# Variants of a minibinder against a DUF3253 domain-containing protein

The target is a DUF3253 domain-containing protein from Sphingomonadales.

Target sequence: MTASARHTVLALLAKRTADATICPSEVARAMTGSEEPWRDAMPMVHAAVDALLGEGQLKLSWKGAVLTERNGPYRIGRK

Starting binder sequence: PINPFKVLFAISGMDDTQEIIDAMEWVYDVIKTTGSKRLRNYFIKVLKDLLKNNRGKLSKESIKAAEELLKKAQ

The predicted pose of the binder on its target:
């Protein structure tokens, strides 16, 4: 599950420009396709994001400000 | 850590559709993770007030997201 979320995060970032961001719900919907219940995948997305952040493979932001850890709402970007 | 009650309080002042959606979705995740009844009750109140009092200012996407989350939280 986390590995699937991890792959999806990285794949979506690779499709975007270097300065683009994605939201975690985009990742969850991509993991589940167009079917409900994509929200059930959100904990797996958050866990994958935490791991990738700790590995230095992405960065997080909220309202344009860079975040050092996931402590609230966030968007996902390339490092 | 960011206080989810403060995030909910700030939603009425946000003007960007994606920020509003991201904030609502994050708070809902906190509710599911913590099981907090107090946060859940406040979440329901804020979303109902948002839809009742600010619907004309919300995008169709934000309205849909708020309605879906209300169904799940109630």
């Amino acid at each position: 599950m986390t590995a699937s979320a991890r792959h999806t995060v990285l794949a979506l970032l690779a499709k975007r420009t270097a300065d683009a961001t994605i939201c975690p719900s985009e990742v969850a919907r991509a993991m589940t396709g167009s079917e409900e219940p994509w929200r059930d995948a959100m904990p797996m997305v958050h866990a994958a994001v935490d791991a990738l952040l700790g590995e230095g493979q992405l960065k997080l932001s909220w309202k344009g400000a860079v975040l050092t850890e996931r402590n609230g709402p966030y968007r996902i970007g390339r490092k | 850590p960011i206080n989810p009650f403060k995030v909910l309080f700030a939603i009425s002042g946000m003007d960007d559709t994606q920020e509003i959606i991201d904030a609502m979705e994050w708070v809902y995740d906190v509710i599911k993770t913590t099981g907090s009844k107090r946060l859940r009750n406040y979440f329901i109140k804020v979303l109902k007030d948002l839809l009742k009092n600010n619907r004309g200012k919300l995008s169709k996407e934000s309205i849909k997201a708020a309605e879906e989350l209300l169904k799940k939280a109630q």

All structures and binding outcomes here are computed predictions, not measurements.

## A23D + D29S

The starting binder is the first baseline. On its helix 2, A23 grazes target W62 and P73, and D29 grazes target H46. What does A23D + D29S do?

Prediction: The pair is expected to be deleterious, and no reliable bound structure emerges. A charge beside the tryptophan and proline rings may be costly, but neither edit is tested alone.

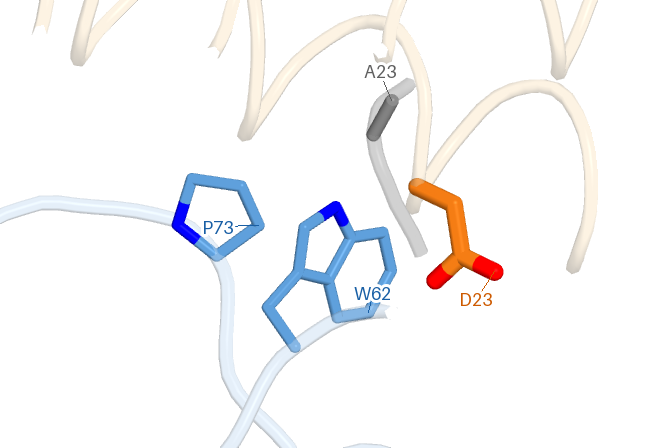
Binder edit A23D, with the old side chain gray, the new one orange, and target W62 and P73 blue. In every panel, a dashed line is a polar contact in that particular model; some don't hold up in repeat predictions, and the text doesn't count them.

## A23I + E25F

Binder A23 lightly contacts target W62 and P73, while E25, also on helix 2, forms a salt bridge with target R39. How do two hydrophobic replacements fare?

Prediction: This variant is predicted to bind more weakly, and its placement is uncertain. Either crowding by isoleucine or loss of the acid could be responsible.

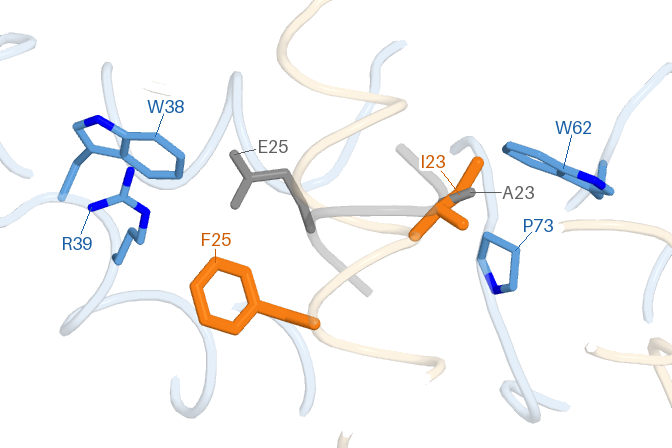
Binder edits A23I + E25F, with target W38, R39, W62 and P73.

## E25K

Binder E25 pairs with target R39. What follows from reversing its charge?

Prediction: The edit is predicted to be deleterious. No dependable pose is found, but lysine would plausibly repel the arginine that glutamate attracts.

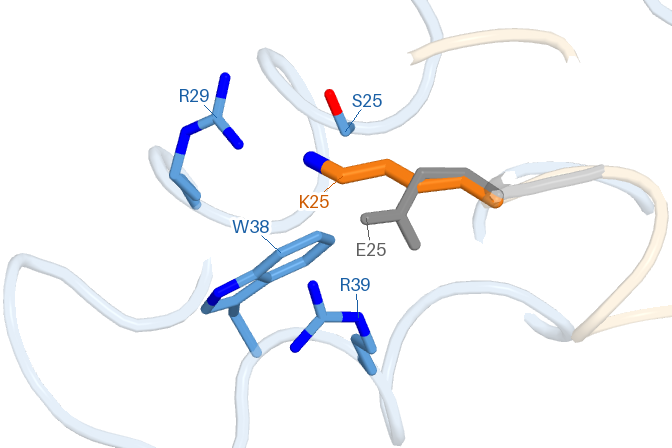
Binder edit E25K overlaid on the baseline pose, with target S25, R29, W38 and R39.

## E25Y

What if tyrosine replaces binder E25, the salt-bridge partner of target R39?

Prediction: Weaker binding is predicted, with no trustworthy pose. Aromatic rings can stack against arginine, but every replacement tried here removes the negative charge, suggesting that the charge matters.

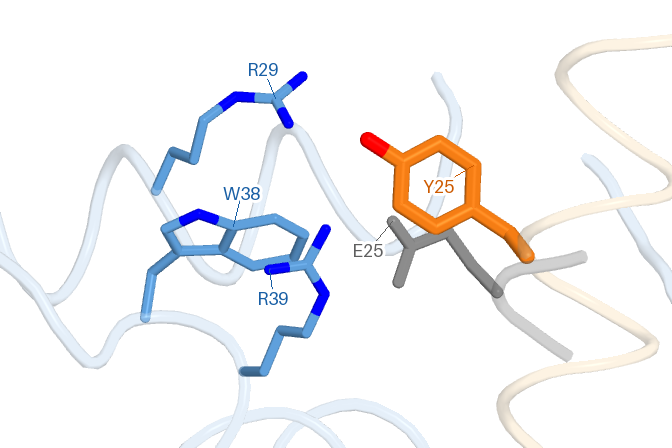
Binder edit E25Y overlaid on the baseline pose, with target R29, W38 and R39.

## Q18E + W26I

On binder helix 2, Q18 brushes target C23 and R75, and W26 rests against target G72 and P73. How does Q18E + W26I compare with the baseline?

Prediction: It is predicted to bind more weakly, and its contacts are unresolved. Isoleucine may cover the target's glycine-proline loop less well than a broad indole ring, though Q18E could also contribute.

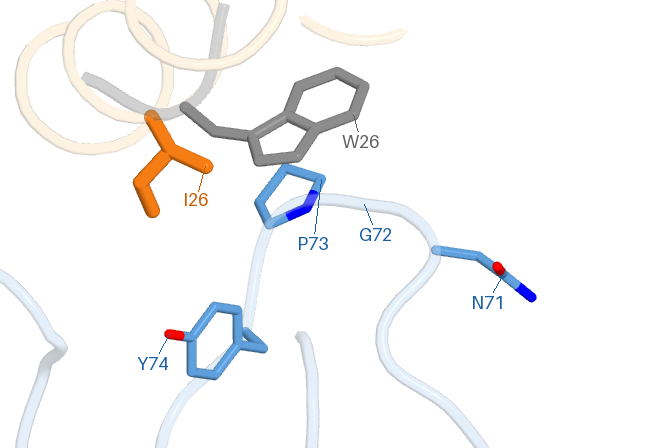
Binder edit W26I overlaid on the baseline pose, with target N71, G72, P73 and Y74.

## D22N

Binder D22, on helix 2, lies against target W62 and forms a salt bridge with target R75. What does asparagine do here?

Prediction: D22N is modelled as deleterious, without a settled pose. Asparagine keeps the size but lacks the charge, pointing to the salt bridge as the likely loss. The starting binder remains the baseline.

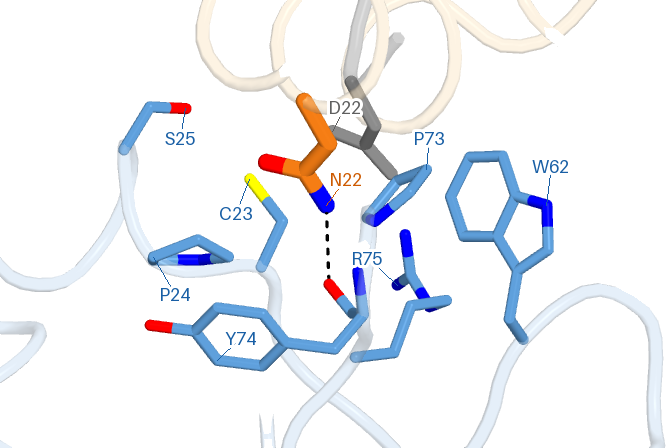
Binder edit D22N, with target residues including C23, W62 and R75.

## I2N + E19D

Binder I2, in a loop, shares a backbone-to-backbone hydrogen bond with target N71. Binder E19, on helix 2, leans on target W62 and K63. What comes of I2N + E19D?

Prediction: The pair is predicted to be beneficial and becomes the baseline. Binder N2 keeps the backbone bond. Binder D19 stays against target W62 and forms salt bridges with target K63 and R75, while binder D16 also pairs with that arginine. The shorter acid may suit this basic patch, although this variant cannot separate the edits.

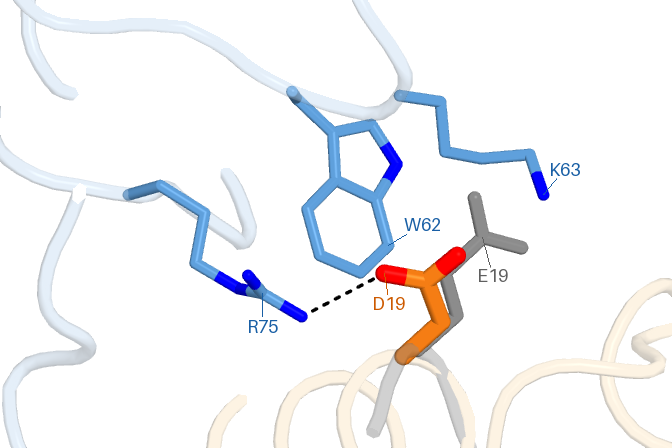
Binder edit E19D, with target W62, K63 and R75.

## K64Y

Binder K64, on helix 4, makes no persistent target contact. What is the effect of tyrosine there?

Prediction: Binding is predicted to weaken. The tyrosine finds no lasting partner either, and binder D19 loses its salt bridge with target K63. The local contacts do not explain this.

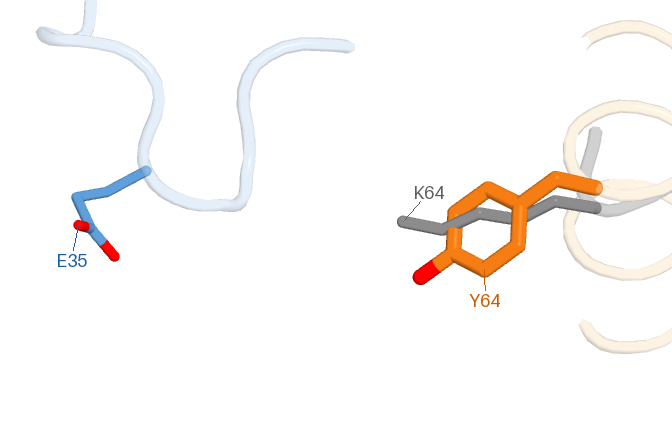
Binder edit K64Y, with target E35.

## V7A

Binder V7, on helix 1, sits against target P73. What happens when it is trimmed to alanine?

Prediction: The edit is predicted to be strongly deleterious, leaving no reliable pose. Alanine is probably too short to maintain hydrophobic contact with the proline ring.

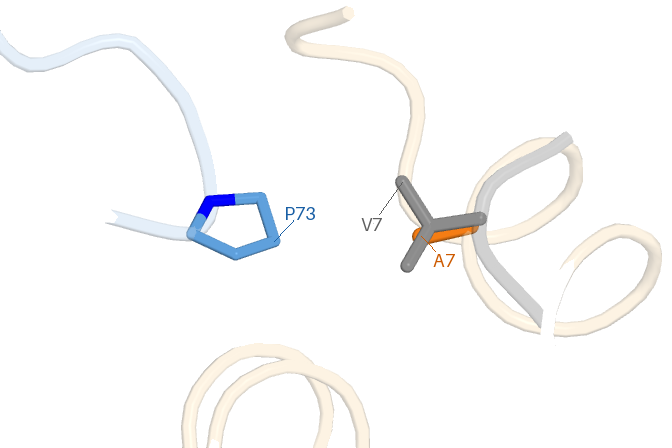
Binder edit V7A, with target P73.

## D19E

Binder D19 touches target W62 and pairs with target K63 and R75. What if glutamate returns while binder N2 stays?

Prediction: The variant is predicted to bind more weakly. Glutamate keeps the target W62 contact and K63 salt bridge, but target R75 loses both its bridge to this position and its packing with binder Q18. The extra methylene may misplace the carboxylate, which supports a role for E19D in the earlier gain.

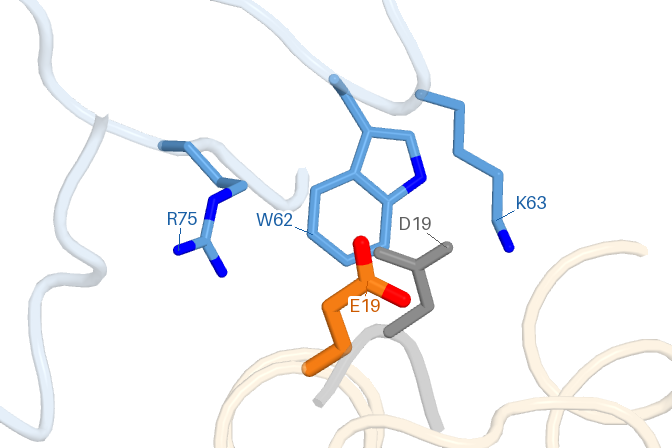
Binder edit D19E, with target W62, K63 and R75.

## K72E

Binder K72, on helix 4, lies alongside target R39. How does charge reversal play out here?

Prediction: Tighter binding is predicted, and K72E joins the baseline. The glutamate only grazes target R39, so relief of repulsion is a plausible reason. Binder M14, D19 and Y28 gain packing against target W62, K63 and R39, respectively. Meanwhile, binder D19 loses its salt bridge with target K63, and binder D19 and D22 both lose packing against target W62.

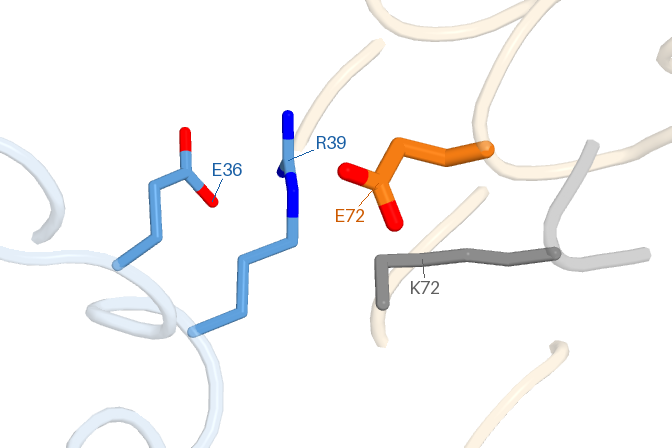
Binder edit K72E, with target E36 and R39.

## V7M

Binder V7 contacts target P73. What does the longer methionine do?

Prediction: V7M is predicted to be roughly neutral, and the baseline keeps valine. Methionine still meets target P73. Binder N2 and D22 gain packing against target G72 and W62, respectively, while binder E68 loses its bridge to target R39. Taken with V7A, this suggests that sufficient hydrophobic bulk matters more than exact shape.

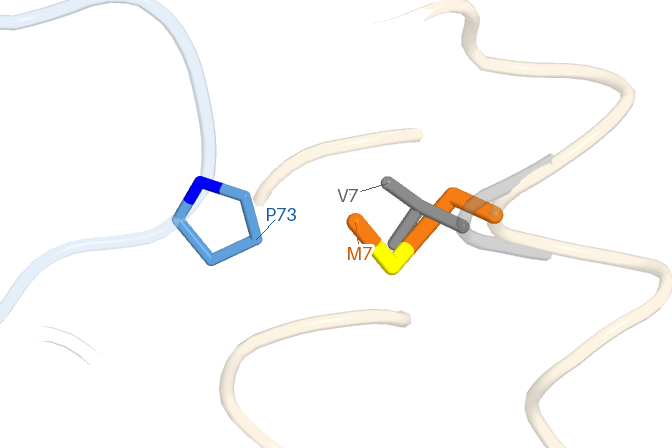
Binder edit V7M, with target P73.

## Q18E + E25Y

Binder Q18 now just brushes target R75, and binder E25 pairs with target R39. What results from adding one acid and removing another?

Prediction: Much weaker binding is expected, with no dependable pose. Loss of the salt bridge is a likely contributor, since E25Y alone is deleterious in the starting binder's predictions. The share due to Q18E is unknown.

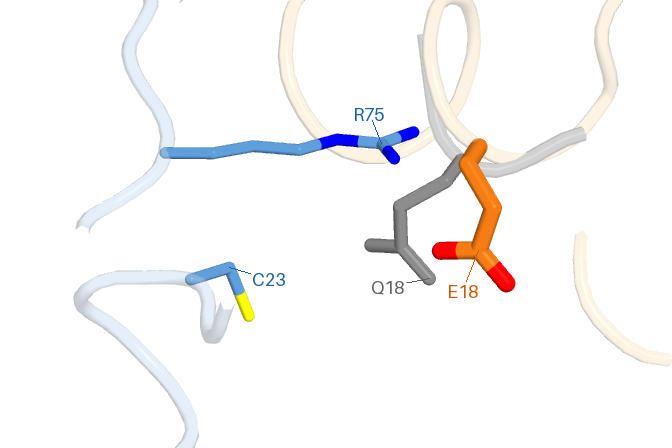
Binder edit Q18E overlaid on the baseline pose, with target C23 and R75.

## D22N on the current baseline

Binder D22 still pairs with target R75 but no longer rests on target W62. How does asparagine fare in this setting?

Prediction: It is predicted to be strongly deleterious. Binder N22 lies against target C23 and W62 and hydrogen-bonds to the backbone of target Y74. Binder Q18 gains packing with target C23, as do binder D19 and A23 with target W62, while binder M14 and D19 lose theirs with target W62 and K63, respectively. The new contacts apparently cannot replace the salt bridge.

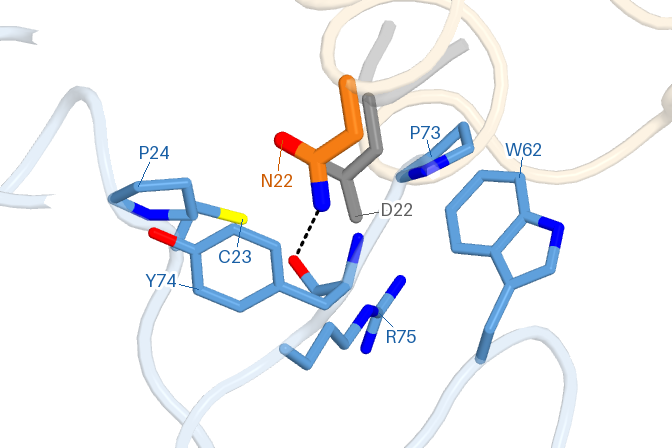
Binder edit D22N, with target residues including C23, W62, Y74 and R75.

## Q18Y + A23I

Binder Q18 makes glancing contact with target R75, as does binder A23 with target W62 and P73. What if both side chains grow?

Prediction: The variant is predicted to bind far more weakly and cannot be placed reliably. Every variant that enlarges binder A23 fares worse, hinting at limited room, but each carries a second edit.

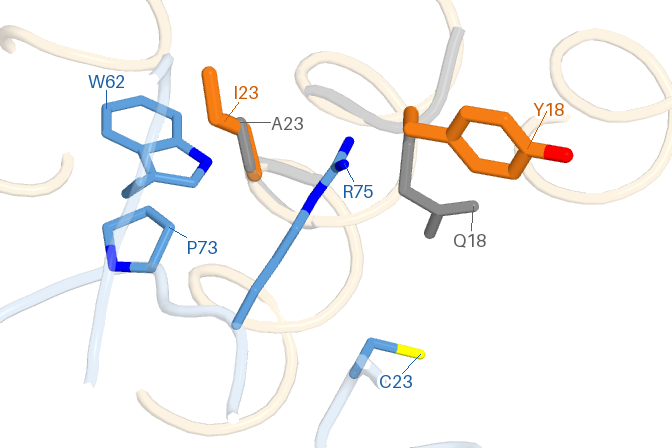
Binder edits Q18Y + A23I overlaid on the baseline pose, with target C23, W62, P73 and R75.

## D19E on the current baseline

Binder D19 now rests against target K63 without a salt bridge. What does lengthening it do?

Prediction: D19E is again predicted to be deleterious. Glutamate touches target W62 and K63, and that tryptophan gains packing from binder D22 and A23 while losing it from binder M14. Aspartate is favored in both settings, though these contacts do not clearly show why.

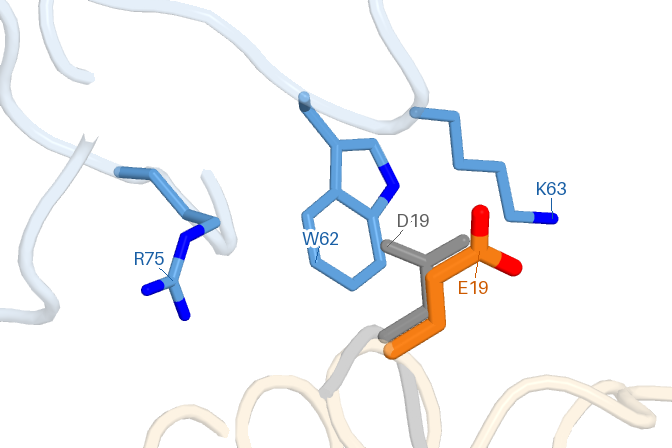
Binder edit D19E, with target W62, K63 and R75.

## K32R

Binder K32, on helix 2, forms a salt bridge with target D40. What comes of exchanging one positive side chain for another?

Prediction: The variant is predicted to bind much more tightly and becomes the baseline. Binder R32 keeps the bridge and also lies against target R39. Binder D29 gains packing with target M42, and binder E72 replaces binder E68 as a salt-bridge partner of target R39. Arginine's broad, flat guanidinium group may allow it to pair and pack at once.

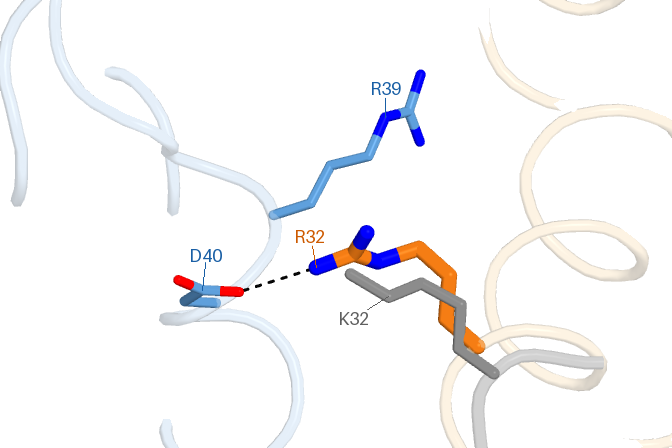
Binder edit K32R, with target R39 and D40.

## I2N + E19D + K32R + E72 in place of K72

The best design overall carries I2N + E19D + K32R + K72E. It is predicted to bind much more tightly than the starting binder, with a confidently modelled interface.

Final sequence: PNNPFKVLFAISGMDDTQDIIDAMEWVYDVIRTTGSKRLRNYFIKVLKDLLKNNRGKLSKESIKAAEELLKEAQ

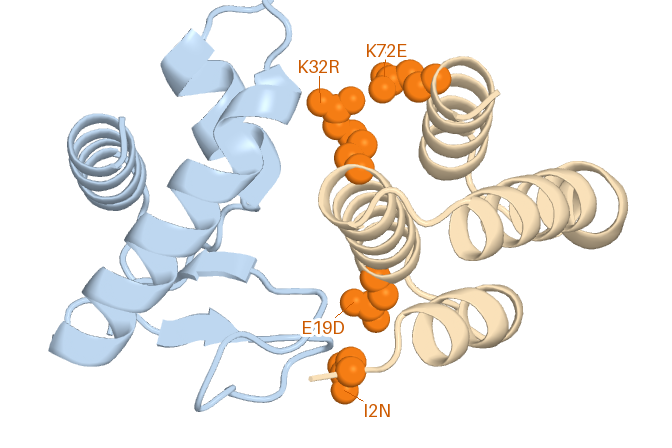
The final complex, with the target pale blue, the binder pale orange, and side chains that differ from the start as orange spheres.

## What this target wants from a binder

The predictions favor acids facing the target's basic residues: binder D22 at target R75, binder E25 and E72 at target R39, and aspartate over glutamate at binder position 19, beside target K63. Opposite target D40, they favor arginine over lysine at binder position 32.

The target's G72-P73 loop is covered by binder W26, with a hydrophobic side chain such as valine or methionine at binder position 7 meeting the proline. Binder M14, Q18 and Y28 rest on target W62, R75 and R39, respectively. Binder D29 touches target M42 and hydrogen-bonds to target H46, while binder position 2 bonds to target N71 through the backbone, whether isoleucine or asparagine.

The predictions argue against removing the negative charge at binder positions 22 or 25, shrinking position 7, or placing tyrosine at 64. Enlarging binder A23 or replacing binder Q18, W26 or D29 also looks unfavorable, although that evidence comes only from paired edits.